Editing a nanobody against a surface-adhesin protein E-like domain

The target is a bacterial surface-adhesin protein E-like domain-containing protein: MRQFLAIGILAFPFCAMANWSEYAVQPNGDVHFFDSSRIERQGNVVTVWTRVRYKTSIMAASSYQSRVRINCVDKSEAIVQSTFFSDREWEKPAMATNKNAKPAVPVQDKSPSARLMNLVCGL

The starting binder is a nanobody, numbered sequentially along its chain: EVQLVESGGGLVQTGDSLRLSCAASGSTLGIEMEAWFRQAPGKQRELVARVLFNGKTKYADFAKVRFTISRDTAKQTVYLQMSSLRPEDTAVYYCAVFINIQQYWGQGTQVTVSS

All structures and effects on binding here are computed, and none has been tested by experiment.

Is it true that changing the binder's alanine 96 to valine, in CDR3, leaves binding unaffected? Prediction: no, binding drops sharply. The alanine only grazes the target's Met59. Valine reaches the target's Ile58, but the pose shifts and, despite new contacts elsewhere, the binder's Glu32 loses its hydrogen bonds to the target's Ser82 and Asn98. There may be too little room for a branched side chain.

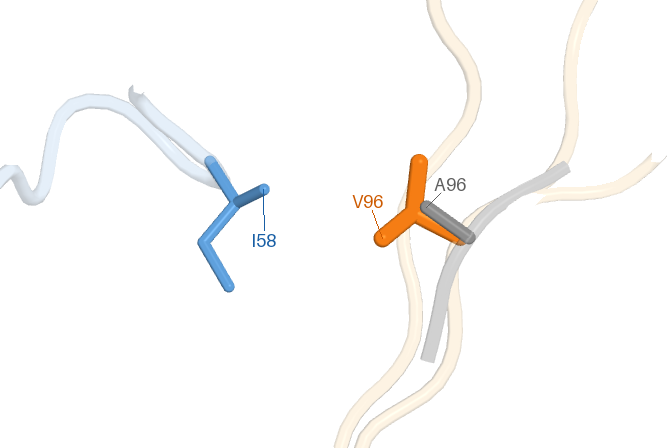
Alanine 96 to valine beside the target's Ile58, with the old binder laid onto the new pose, the old side chain gray, the new one orange and target residues blue. Each close-up shows one of several predicted models, with close polar atoms joined by dashes; a bond that most other predictions lack is treated as absent in the text.

Does changing phenylalanine 98 to aspartate, also in CDR3, gain or lose affinity against the starting design? Prediction: neither; affinity is roughly conserved, and the edit is not kept. The ring lies against the target's Tyr54, Ile58, Met59 and Phe84, while aspartate retains only Met59. Putting a charge in such greasy surroundings would normally be costly, and the contacts do not explain the tolerance.

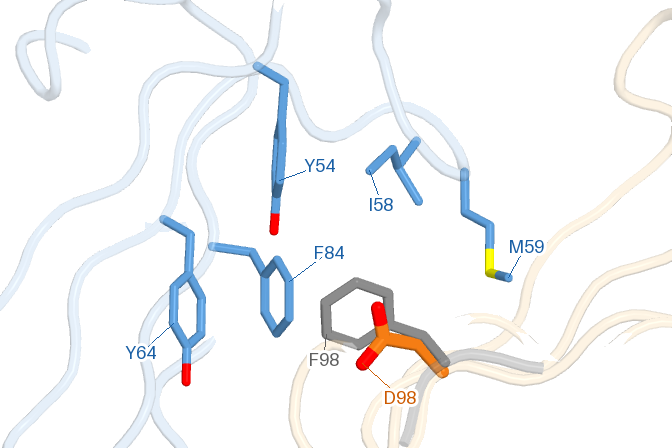
Phenylalanine 98 to aspartate, with the target's Tyr54, Ile58, Met59, Tyr64 and Phe84.

Is complex formation favoured by glycine 30 to aspartate in CDR1 together with arginine 50 to tyrosine in CDR2? Prediction: it is disfavoured. Aspartate turns a faint contact with the target's Lys102 into a salt bridge, while tyrosine leaves the target's Met59 for Ala60 and Met95. The binder's Glu32 also loses its hydrogen bond to the target's Asn98. The pair is dropped, and this trial cannot separate their effects.

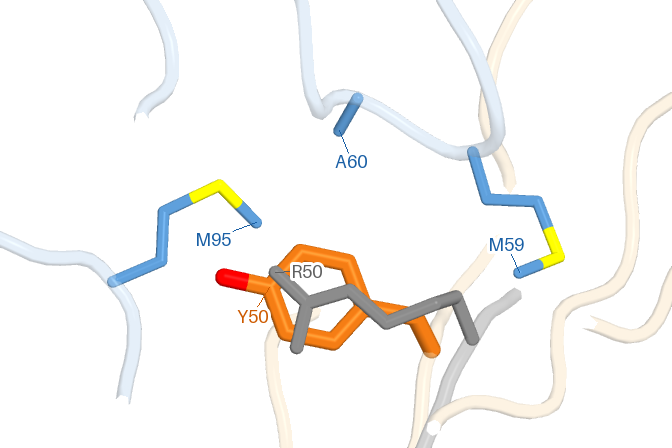
Arginine 50 to tyrosine, with the target's Met59, Ala60 and Met95.

Does binding stay the same when leucine 52 changes to isoleucine in CDR2? Prediction: yes, it is essentially unaffected. Isoleucine keeps leucine's contact with the target's Met95 and adds the neighbouring Ala96. The two side chains match in size and greasiness, which probably makes them interchangeable here. Leucine stays.

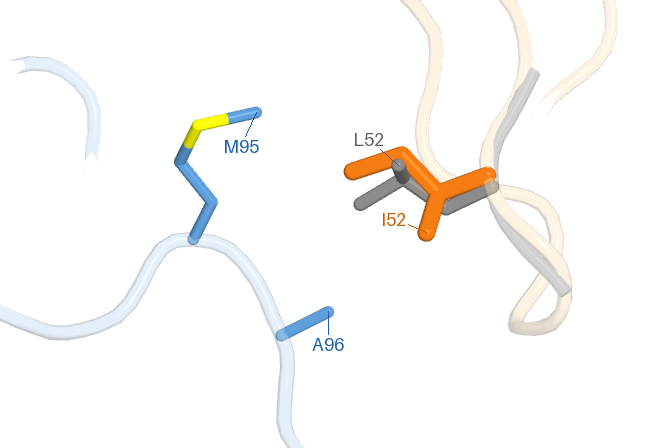
Leucine 52 to isoleucine, with the target's Met95 and Ala96.

Does the variant with valine 97 to leucine, in CDR3, gain or lose affinity? Prediction: it loses a great deal. Valine hardly meets the target's Met59, and with leucine the complex cannot be modelled reliably. So little contact suggests that valine matters by supporting the nanobody's own structure.

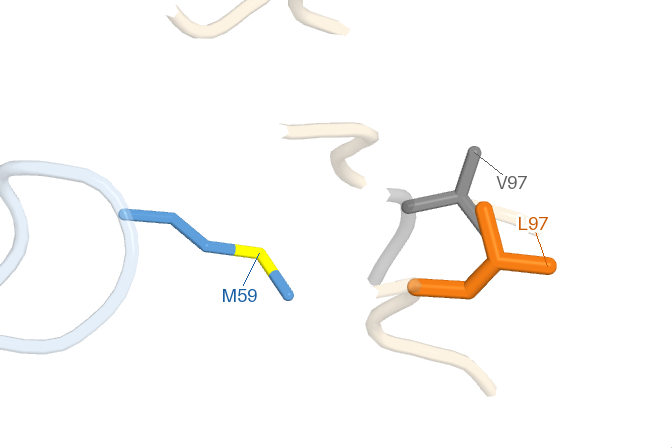
Valine 97 to leucine, with the target's Met59.

Do leucine 29 to isoleucine in CDR1 and alanine 96 to glutamine in CDR3 favour the complex? Prediction: they strongly disfavour it. The original residues only brush the target's Pro103 and Met59, respectively, and the variant has no dependable pose. Crowding at binder position 96 would fit the valine result, but either edit could be responsible.

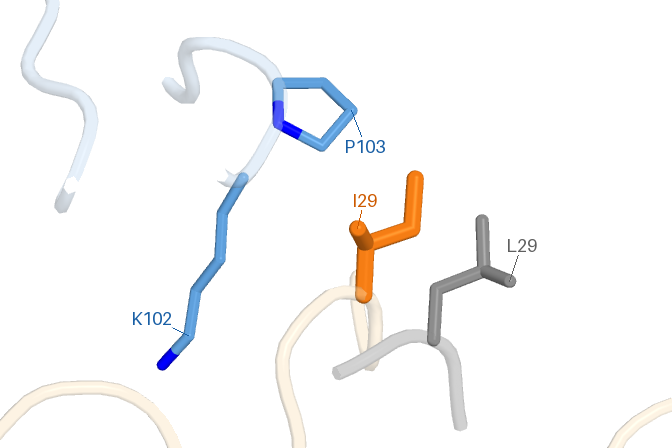
Leucine 29 to isoleucine, with the target's Lys102 and Pro103.

Is it true that leucine 52 to tyrosine makes no difference to binding? Prediction: no, binding falls steeply. Tyrosine touches the target's Met95 and Ala96, as isoleucine does, but the binder's Phe53 loses the target's Ala96 and the binder's Lys58 loses the target's Ala60. Its polar tip may sit poorly against these nonpolar residues and disturb the rest of CDR2.

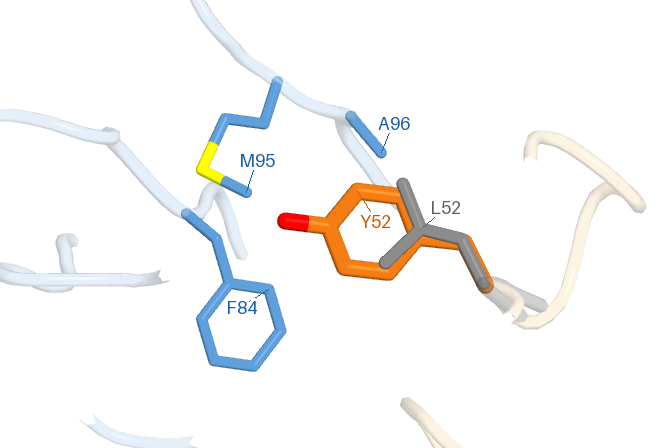
Leucine 52 to tyrosine, with the target's Phe84, Met95 and Ala96.

Is affinity gained or lost with glutamate 32 to isoleucine in CDR1 plus arginine 50 to tyrosine? Prediction: much is lost, and no reliable pose emerges. The glutamate hydrogen-bonds to the target's Ser82 and Asn98 and forms a salt bridge with Lys102, none of which an isoleucine side chain can do. That is a plausible cost, although the arginine that rests on the target's Met59 is removed too.

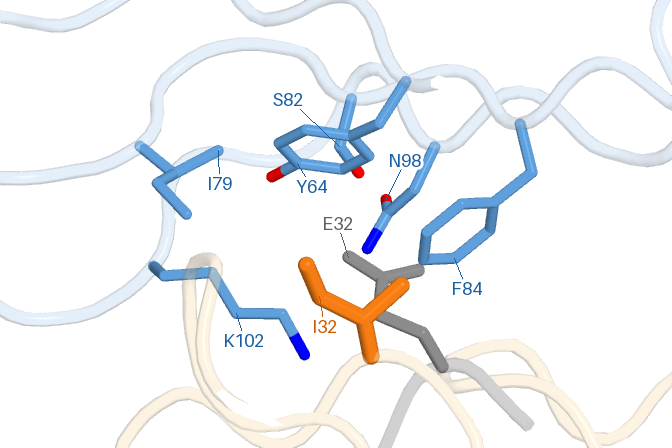
Glutamate 32 to isoleucine, with the target's Tyr64, Ile79, Ser82, Phe84, Asn98 and Lys102.

Is complex formation favoured or disfavoured by leucine 52 to phenylalanine? Prediction: favoured, and this becomes the best design so far. Where leucine touches only the target's Met95, the ring spans Phe84, Met95 and Ala96. It appears to fill a hydrophobic patch more fully, without having to accommodate tyrosine's hydroxyl.

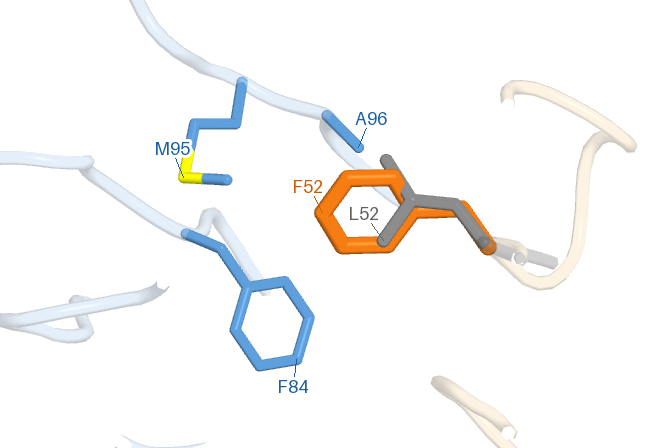
Leucine 52 to phenylalanine, with the target's Phe84, Met95 and Ala96.

Would changing the new phenylalanine 52 to tryptophan leave binding unaffected? Prediction: no, binding drops sharply. Tryptophan meets the same target residues, but the binder's Leu29, Arg50 and Phe53 lose touch with the target's Pro103, Met59 and Ala96, respectively. The larger ring system probably pushes other parts of the interface apart. Phenylalanine stays.

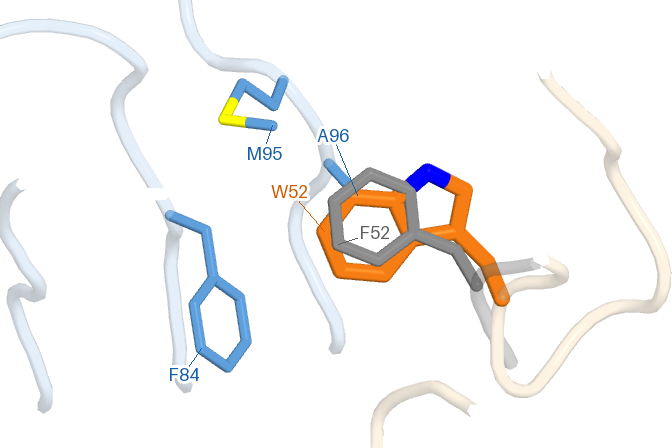
Phenylalanine 52 to tryptophan, with the target's Phe84, Met95 and Ala96.

Does combining glutamate 32 to aspartate with phenylalanine 98 to tyrosine gain or lose affinity against the best design so far? Prediction: it gains affinity, and both edits are carried forward. The shorter acid keeps the salt bridge to the target's Lys102 and the contact with Phe84, but gives up hydrogen bonds to Ser82 and Asn98. Tyrosine keeps the ring against the target's Ile58, Met59 and Phe84 and adds a hydrogen bond to Tyr54. Nearby, the binder's Asn100 and Ile101 reach the target's Ile79. This trial alone cannot divide the credit.

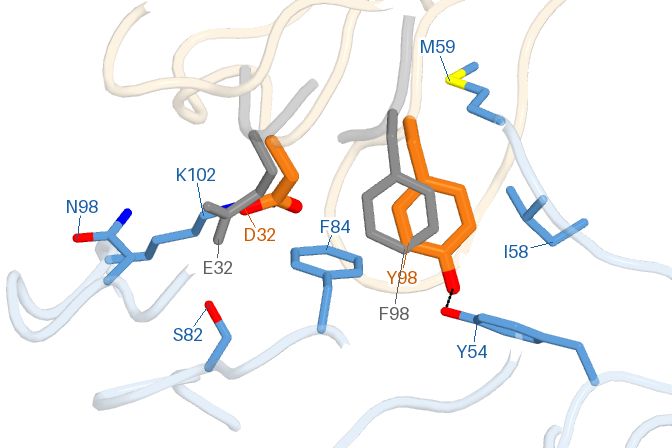
Phenylalanine 98 to tyrosine and glutamate 32 to aspartate, with the target's Tyr54, Ile58, Met59, Ser82, Phe84, Asn98 and Lys102.

Is the complex favoured by changing tyrosine 98 to leucine? Prediction: it is strongly disfavoured, so tyrosine stays. Leucine still touches the target's Ile58, Met59 and Phe84 but loses Tyr54 entirely, and the binder's Ile101 and Gln103 let go of the target's Ile79 and Met59. Given the earlier tolerance of aspartate, greasiness alone does not seem to be what this position rewards.

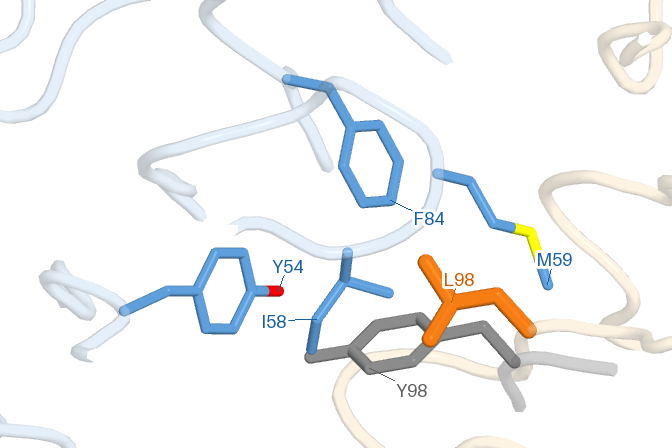
Tyrosine 98 to leucine, with the target's Tyr54, Ile58, Met59 and Phe84.

Is binding unaffected by leucine 29 to phenylalanine together with lysine 56 to phenylalanine in CDR2? Prediction: no, it weakens greatly. In the best design so far, leucine lies against the target's Pro103 and Val105, whereas its replacement keeps only Pro103. The lysine hydrogen-bonds to the backbone of the target's Met95, which a phenyl ring cannot do. Either loss may matter, and neither edit is kept.

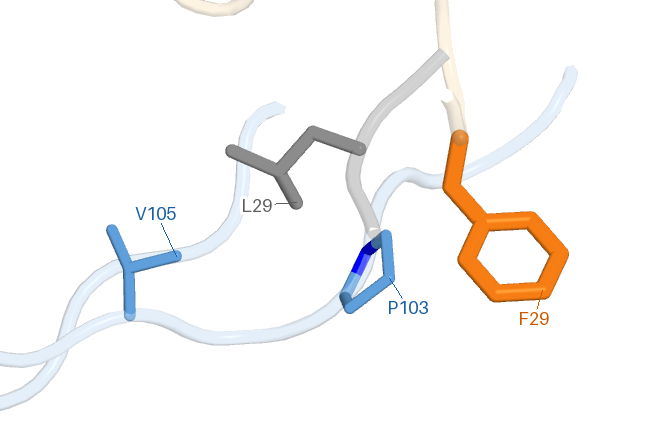
Leucine 29 to phenylalanine, with the target's Pro103 and Val105.

Does isoleucine 99 to leucine, in CDR3, gain or lose affinity? Prediction: it gains, giving a new best design so far. Isoleucine scarcely reaches the target's Lys102, while leucine settles against it, perhaps because branching farther from the backbone suits lysine's hydrocarbon stem. The binder's Asp32 gains a hydrogen bond to the target's Asn98, although the binder's Asn100 loses its contacts with the target's Ile79 and Lys102.

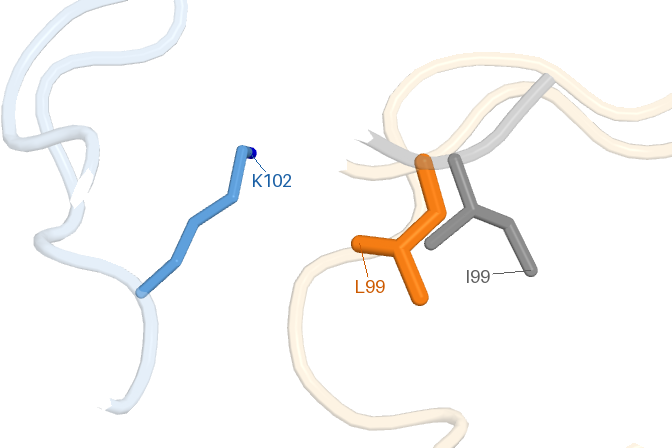
Isoleucine 99 to leucine, with the target's Lys102.

Is complex formation favoured by arginine 50 to lysine plus asparagine 54 to lysine, both in CDR2? Prediction: it is heavily disfavoured, with no trustworthy pose. The arginine now both rests on the target's Met59 and hydrogen-bonds to its backbone, while the asparagine just skims the target's Ala96. Lysine keeps arginine's charge but may not reproduce its geometry, and the added charge at binder position 54 could also contribute.

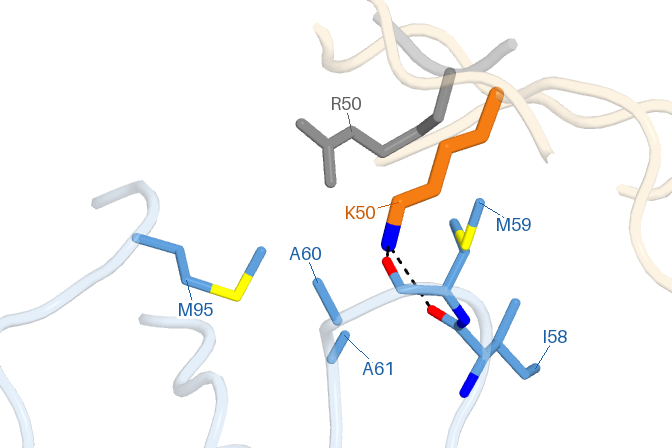
Arginine 50 to lysine, with the target's Ile58, Met59, Ala60, Ala61 and Met95.

Is it true that returning tyrosine 98 to phenylalanine leaves binding unaffected? Prediction: no, binding drops. The ring still meets the target's Ile58, Met59 and Phe84, but its hydrogen bond and contact with Tyr54 disappear, and the binder's Ile101 loses the target's Ile79. Only the hydroxyl is removed, so this isolates its value in the present design. Tyrosine stays.

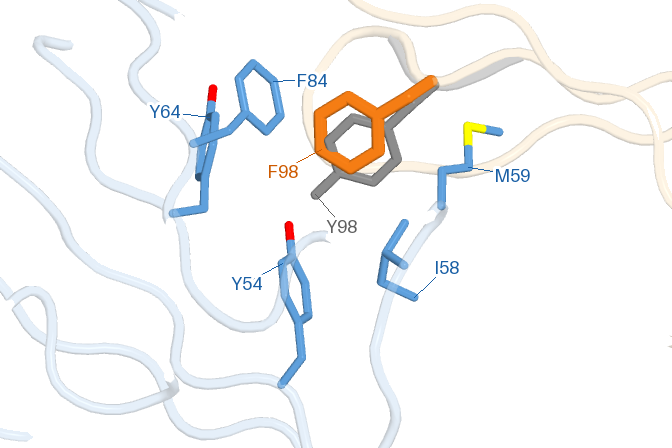
Tyrosine 98 to phenylalanine, with the target's Tyr54, Ile58, Met59, Tyr64 and Phe84.

Does arginine 50 to tyrosine, on its own, gain or lose affinity? Prediction: it loses heavily. The hydrogen bond to the target's Met59 backbone goes, and tyrosine only skims Met59, Ala60 and Met95. The binder's Leu47, Phe52 and Phe53 also lose contacts. Arginine's long, flexible chain and hydrogen-bonding tip seem to fit where a rigid ring does not.

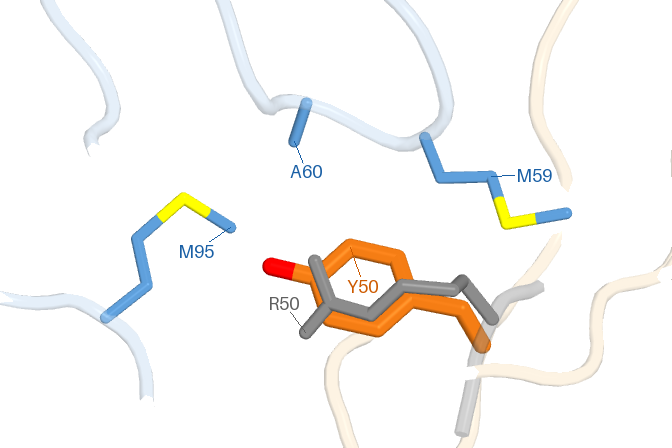
Arginine 50 to tyrosine, with the target's Met59, Ala60 and Met95.

The best design overall carries glutamate 32 to aspartate, leucine 52 to phenylalanine, phenylalanine 98 to tyrosine and isoleucine 99 to leucine. It is predicted to bind far better than the start, with a confidently modelled interface: EVQLVESGGGLVQTGDSLRLSCAASGSTLGIDMEAWFRQAPGKQRELVARVFFNGKTKYADFAKVRFTISRDTAKQTVYLQMSSLRPEDTAVYYCAVYLNIQQYWGQGTQVTVSS

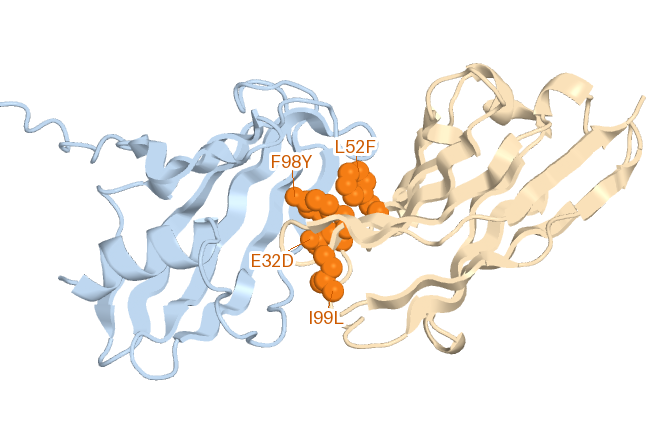
The final complex, with the target pale blue, the binder pale orange and the side chains that differ from the start as orange spheres.

The predictions favour a binder that surrounds the target's Met59, here with Met33, Ala35, Phe37, Leu47, Arg50, Tyr98 and Gln103. Binder position 50 does best as arginine, bonding to that methionine's backbone, and position 98 as tyrosine, covering the target's Ile58 and Phe84 while bonding to Tyr54. At binder position 52, phenylalanine suits the target's Phe84, Met95 and Ala96. The target's Lys102 is best met by an acid at binder position 32 and leucine at 99.

The predictions argue against tyrosine or tryptophan at binder position 52, tyrosine at 50, leucine or phenylalanine in place of Tyr98, and extra bulk at 96 or 97. Removing the acid at 32 or the lysine at 56 also looks risky, though each is tested only alongside another edit.